Client: Which surface of the target, a bacterial hemerythrin-like domain-containing protein, does my 63-residue minibinder cover?

The target is MAELSFVSLLDIHKVLKELFLQHQESLLDGDLTRGAERLEEFERNLLRHIRDEEDLLLPVYVRAGAIPGGPPVLFTGEHKRMQELLAGFKQTLSSLAQTPDGRKRGILWLLDRQATFKNLMEHHDLREANILYPALDRVTSEAERREILGRCGPGSR

The starting binder is SEEEVEEELKEIRETDEAMVAAYVKSEGGDFSPEDQEEKKKRYLRSFSSDRDMYRELLREALR

Predicted complex (target, then binder):
Amino acid sequence: MAELSFVSLLDIHKVLKELFLQHQESLLDGDLTRGAERLEEFERNLLRHIRDEEDLLLPVYVRAGAIPGGPPVLFTGEHKRMQELLAGFKQTLSSLAQTPDGRKRGILWLLDRQATFKNLMEHHDLREANILYPALDRVTSEAERREILGRCGPGSR
Amino acid sequence: SEEEVEEELKEIRETDEAMVAAYVKSEGGDFSPEDQEEKKKRYLRSFSSDRDMYRELLREALR
Repeated sequence: MAELSFVSLLDIHKVLKELFLQHQESLLDGDLTRGAERLEEFERNLLRHIRDEEDLLLPVYVRAGAIPGGPPVLFTGEHKRMQELLAGFKQTLSSLAQTPDGRKRGILWLLDRQATFKNLMEHHDLREANILYPALDRVTSEAERREILGRCGPGSR
Repeated sequence: SEEEVEEELKEIRETDEAMVAAYVKSEGGDFSPEDQEEKKKRYLRSFSSDRDMYRELLREALR
């Protein structure tokens, strides 16, 4: 039997990374309709993951006490920053879809701006993998982990 | 206090540096030492770019 661990949530991070790449591939193809659809799918999965972490995981994480380099506000602040950047991408994409002139340069500009988001997401994912998820394992029983992880899920609603 | 904010920010930076270094090392020997250093810099860039955000978050949390 595989050990039950909050580190298994990294599988969701892989899904999110793939969805964002599919969004970016659509932009490279110049297919702004599919690009918008992929971004919405990414957003839906990201928001579910954020909601699970903030509603189900962070309240349990406080049992670990003060962890150097891991105050809970880092996670919620990074979540908020990711959502702010994402909203900006949605606005930019909508504007590009309405303006045929200079579309290729607009796509290049958008992809360039997205590097900041990808860096933030990668750094955030490492913080979760090395600090949040291991701490959750330390402060929960296997029964608690089974119950909590059973309530988390990719892509649901 | 501002001293507590700066001390916590220093702890976060130090923890992040160690975390990124361990991660880059664990990806194996496919990268040269120079490539490993650039990869570490890339992962830490978001902390540097958003430093004011992190400072404000800590300021609110420590009040």

Consultant: Two binder helices lie across a target loop around Gly69 and helical stretches spanning Val73 to Arg81 and Leu120 to Asn130. All structures and outcomes here are computed predictions, not assay measurements. Every mutation is in the binder, and any residue numbered above 63 is the target's.

Client: Should I expect Tyr43Gln to boost binding?

Consultant: No, expect little change. In the binder's second helix, glutamine gives up tyrosine's contact with target Leu126 but adds a hydrogen bond to Glu122, perhaps an even trade. The starting design remains the baseline.

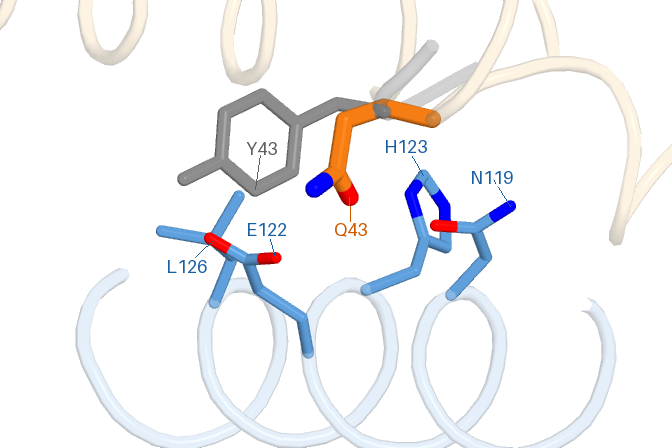
Tyr43Gln, with the old side chain gray, the new one orange, and target Glu122, His123 and Leu126 blue. Only one of the repeated predictions is pictured each time, with dashes for its possible hydrogen bonds; only those that persist from model to model count as bonds in the text.

Client: If Met53Asp went into the binder, would the complex be more or less stable?

Consultant: Less stable, by prediction. This second-helix methionine rests against target Arg81. Aspartate keeps that contact and adds a salt bridge, while binder Ser46 loses touch with Leu120. An exposed charge pair may not repay the loss of a longer nonpolar side chain.

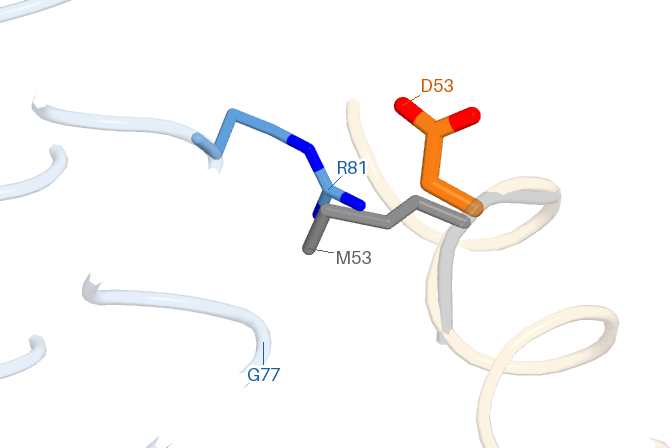
Met53Asp beside target Gly77 and Arg81.

Client: Is binding worse or better with Asp50Phe?

Consultant: Better, the model says. Position 50, in the second helix, exchanges a salt bridge with target Arg81 for packing against Asn119, Leu120 and His123, and binder Tyr54 gains a hydrogen bond to Arg127. Burying the ring probably outweighs some lost first-helix contacts. This mutant becomes the baseline.

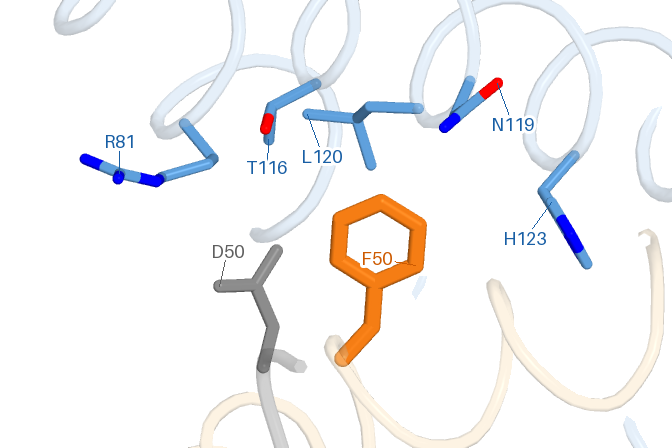
Asp50Phe among target Arg81, Asn119, Leu120 and His123.

Client: Briefly: Ala61Ser and binding?

Consultant: No real effect is predicted. Either small side chain, near the end of the second helix, sits against target Val73, so alanine stays.

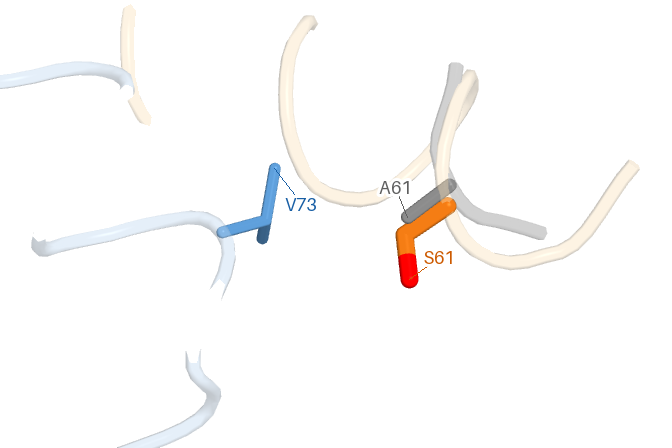
Ala61Ser next to target Val73.

Client: Does the binder bind better with Phe50Leu?

Consultant: No, it is modelled as about the same. Leucine loses target Asn119 but still covers Leu120 and His123, suggesting that nonpolar bulk matters more here than aromaticity.

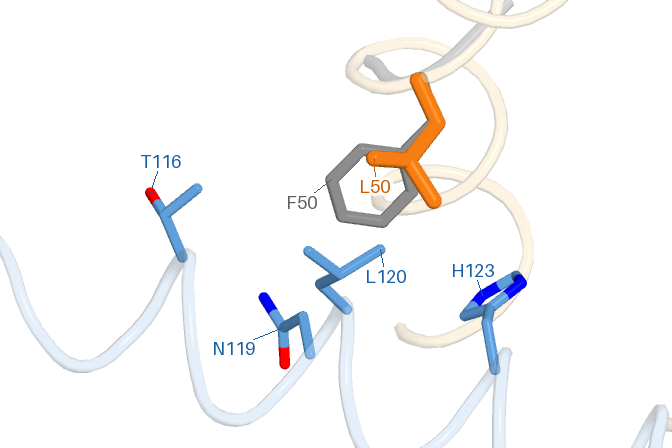
Phe50Leu with target Asn119, Leu120 and His123.

Client: Does the mutant combining Glu11Trp and Phe50Tyr represent an improvement?

Consultant: No, a predicted regression. Tryptophan, in the first helix, settles on target Pro68, which glutamate only grazes. Tyrosine hydrogen-bonds to the backbone of Thr116 and Leu120 but no longer packs against Asn119 or His123. Burying its hydroxyl may be costly, though either mutation could be responsible.

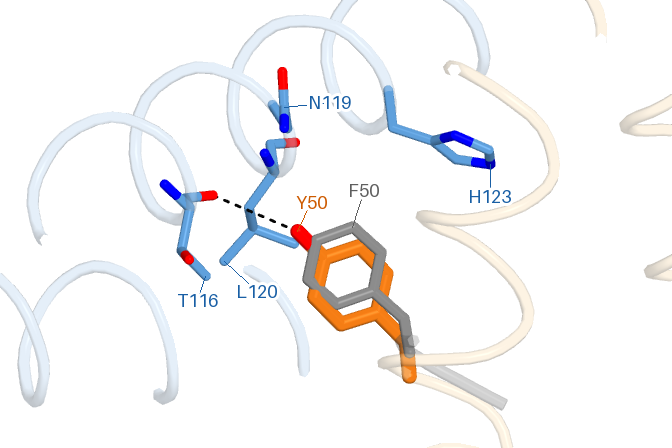
Phe50Tyr near target Thr116, Asn119, Leu120 and His123.

Client: Should I expect Leu58Trp to boost binding?

Consultant: No, expect a steep decline. This second-helix leucine lightly brushes target Pro71, Val73 and Leu74. With tryptophan, the binder cannot be placed reliably, so there are no new contacts to interpret. The ring may simply be too large.

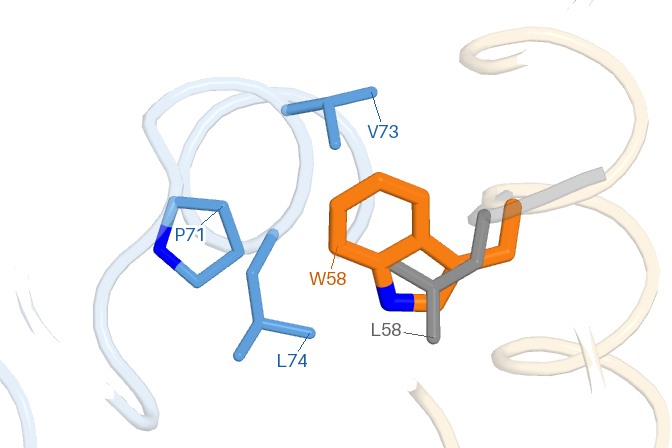
Leu58Trp with target Pro71, Val73 and Leu74.

Client: With Phe47Tyr, would the complex be more or less stable?

Consultant: About equally stable, as computed. This second-helix phenylalanine leans on target His123, whereas tyrosine hardly reaches it, and the added hydroxyl finds no partner on the target.

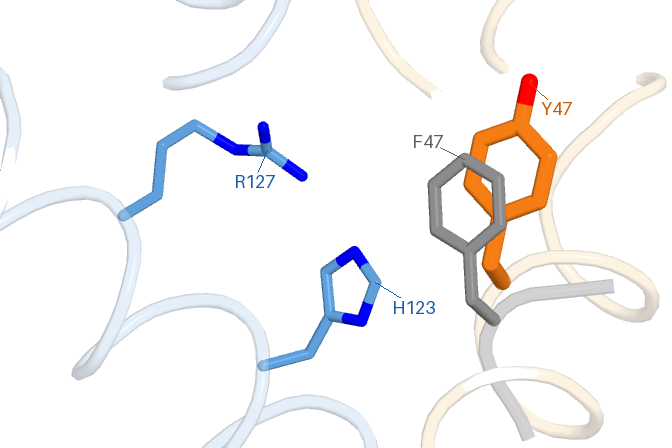
Phe47Tyr beside target His123 and Arg127.

Client: Is binding worse or better with Phe50Trp?

Consultant: Neither; the prediction is essentially unchanged. Tryptophan keeps target Leu120 and exchanges Asn119 and His123 for Thr116. The site seems to accept several hydrophobic shapes, and the baseline keeps phenylalanine.

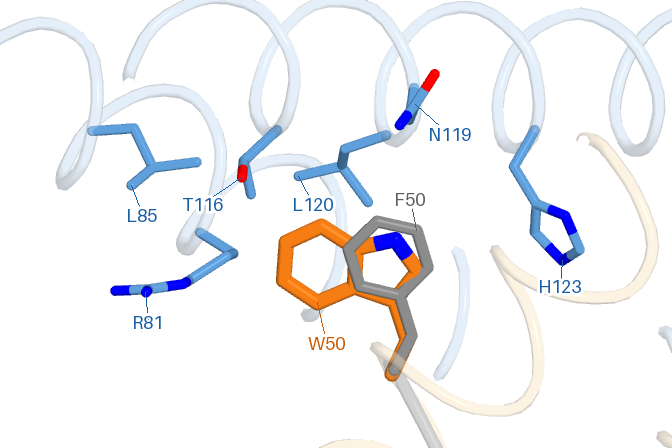
Phe50Trp among target Thr116, Asn119, Leu120 and His123.

Client: Briefly: Ala22Asn plus Ser46Arg, and binding?

Consultant: The pair greatly improves predicted binding. In the first helix, asparagine just reaches target Asn130, where alanine has no steady contact. In the second, arginine keeps serine's contact with Asn119 and adds a hydrogen bond to it, while binder Asp16 regains its hydrogen bond to His123. Arginine's long reach is a plausible cause, but neither mutation is tried alone. Both enter the baseline.

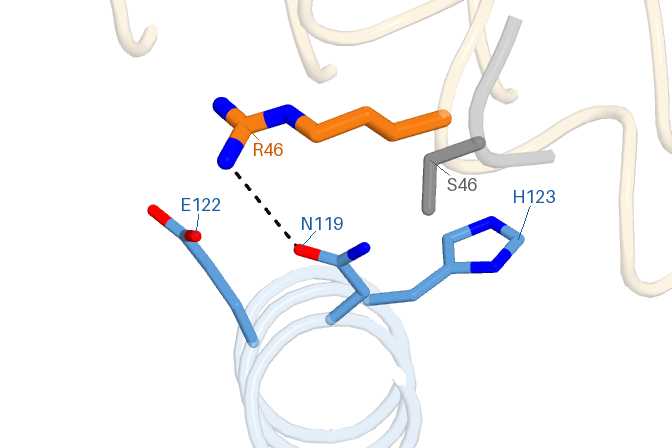
Ser46Arg with target Asn119, Glu122 and His123.

Client: Does the binder bind better with Met19Ile?

Consultant: No, worse in the model. From the first helix, methionine spans target Leu126, Arg127 and Asn130, while isoleucine meets only Asn130 and Ile131. Binder Asp16 and Phe47 also lose packing. A shorter, branched side chain probably follows this surface less well.

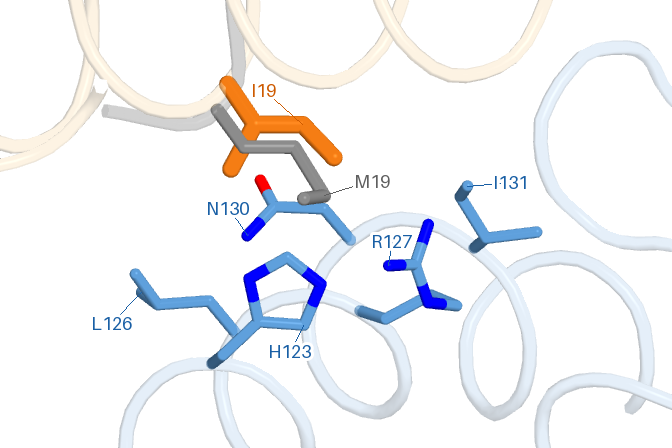
Met19Ile facing target Leu126, Arg127, Asn130 and Ile131.

Client: Does the Leu58Ile mutant represent an improvement?

Consultant: No; predicted binding is neither better nor worse. Isoleucine replaces leucine's glancing contacts with a firmer one on target Leu74. A nonpolar residue of the same size appears to be tolerated.

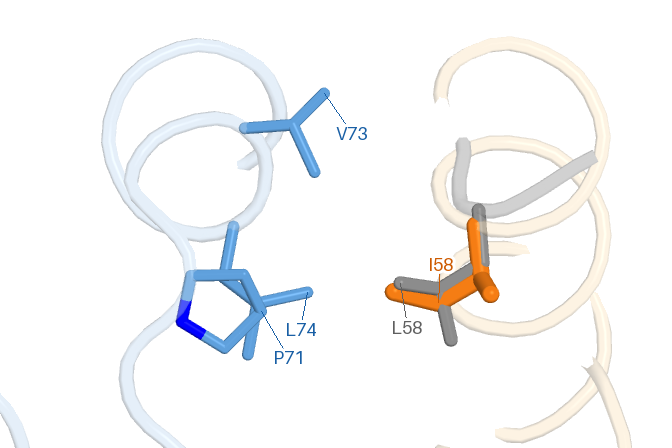
Leu58Ile near target Pro71, Val73 and Leu74.

Client: Should I expect Met53Phe with Ala61Asp to boost binding?

Consultant: No, expect much the same. Phenylalanine spreads from target Arg81 onto Gly77 and Glu78, and aspartate stays against Val73. However, binder Asp16 loses its salt bridge to Arg127 and binder Leu57 leaves Val73, so gains and losses may cancel.

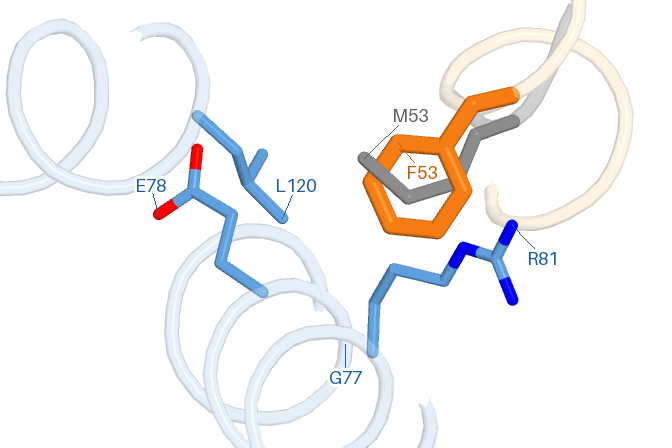
Met53Phe beside target Gly77, Glu78 and Arg81.

Client: If Phe47Met went in, would the complex be more or less stable?

Consultant: More stable, according to the prediction. Phenylalanine in this baseline touches target Glu122, His123 and Leu126; methionine lies against Asn119, Leu120 and His123. Binder Tyr43 gains packing and a hydrogen bond with His123, although a few other contacts go. The flexible chain may let its neighbours fit more closely around that histidine. This mutant is the new baseline.

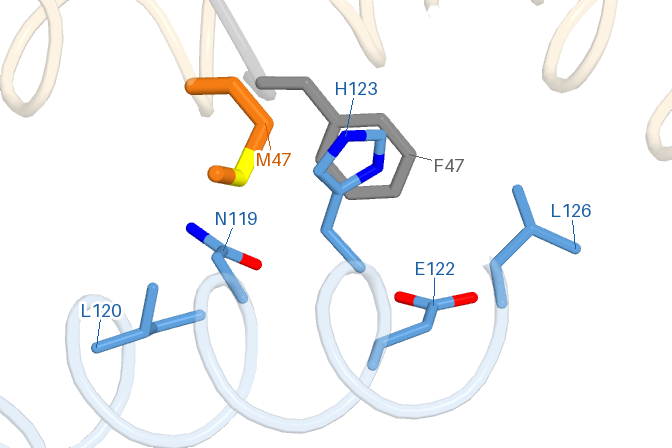
Phe47Met among target Asn119, Leu120, Glu122, His123 and Leu126.

Client: Is binding worse or better with Met19Ile and Tyr54Gln together?

Consultant: Far worse, as modelled. Isoleucine loses methionine's contact with target Arg127. Glutamine, in the second helix, keeps Leu74 but loses tyrosine's packing on Glu78 and its hydrogen bonds to Glu78 and Arg127. Binder Asp16 and Tyr43 also lose their hydrogen bonds to His123. Met19Ile alone is unfavorable on the previous baseline, so losing tyrosine's bridge probably adds to that cost, though its share is not isolated.

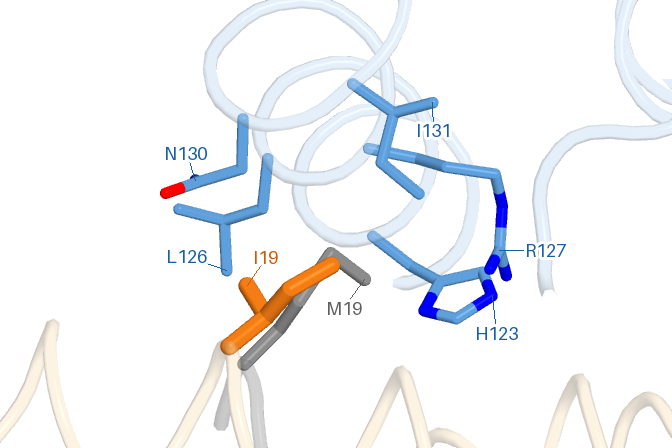
Met19Ile with target His123, Arg127, Asn130 and Ile131.

Client: Briefly: Met53Phe plus Ala61Asp on this baseline, and binding?

Consultant: Again, no appreciable effect is expected. Phenylalanine adds target Gly77 and Glu78 to Arg81, and aspartate keeps Val73. Nothing is lost elsewhere this time, so the contacts don't explain why wider coverage brings no benefit.

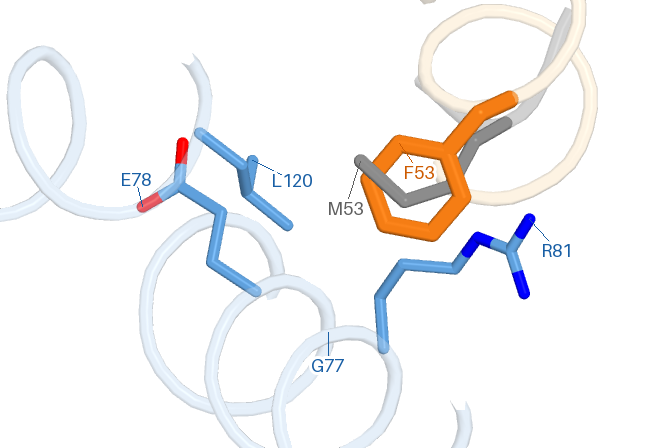
Met53Phe near target Gly77, Glu78, Arg81 and Leu120.

Client: Does the binder bind better with Glu11Gln?

Consultant: No, about the same in the prediction. Glutamate rests on target Pro68, while glutamine only skims Pro68 and Gly69. The charge seems to matter little beside this loop.

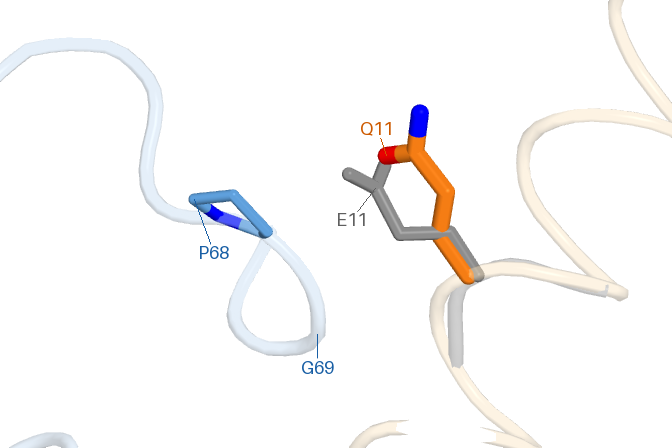
Glu11Gln beside target Pro68 and Gly69.

Client: Which design comes out best?

Consultant: The one carrying Ala22Asn, Ser46Arg, Phe47Met and Asp50Phe. It is predicted to bind far better than the start, with a confidently modelled interface.

Its sequence is SEEEVEEELKEIRETDEAMVANYVKSEGGDFSPEDQEEKKKRYLRRMSSFRDMYRELLREALR

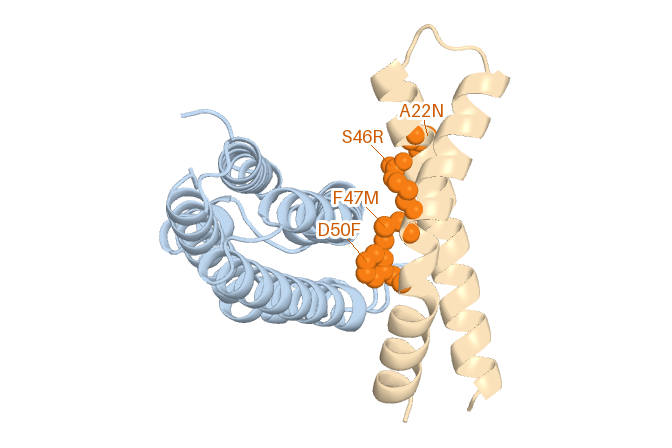
The final complex, with the target pale blue, the binder pale orange and the side chains that differ from the start as orange spheres.

Client: So what does this target want from a binder?

Consultant: The predictions favor nonpolar side chains around target Leu120: methionine at binder position 47 and phenylalanine at 50, where leucine and tryptophan do about as well. Around them, they favor Arg46 hydrogen-bonding to Asn119, tried only alongside Asn22, a long, flexible Met19 over Arg127, and probably Tyr54 bridging Glu78 and Arg127. Binder Asp16 also holds His123 and Arg127, though it is never varied. Positions 11, 43 and 61 tolerate some change.

They argue against aspartate at 50 or 53, despite the salt bridges to Arg81, and against isoleucine at 19, especially with Tyr54Gln. They also disfavor tryptophan at 58 and the pairing of Glu11Trp with Phe50Tyr.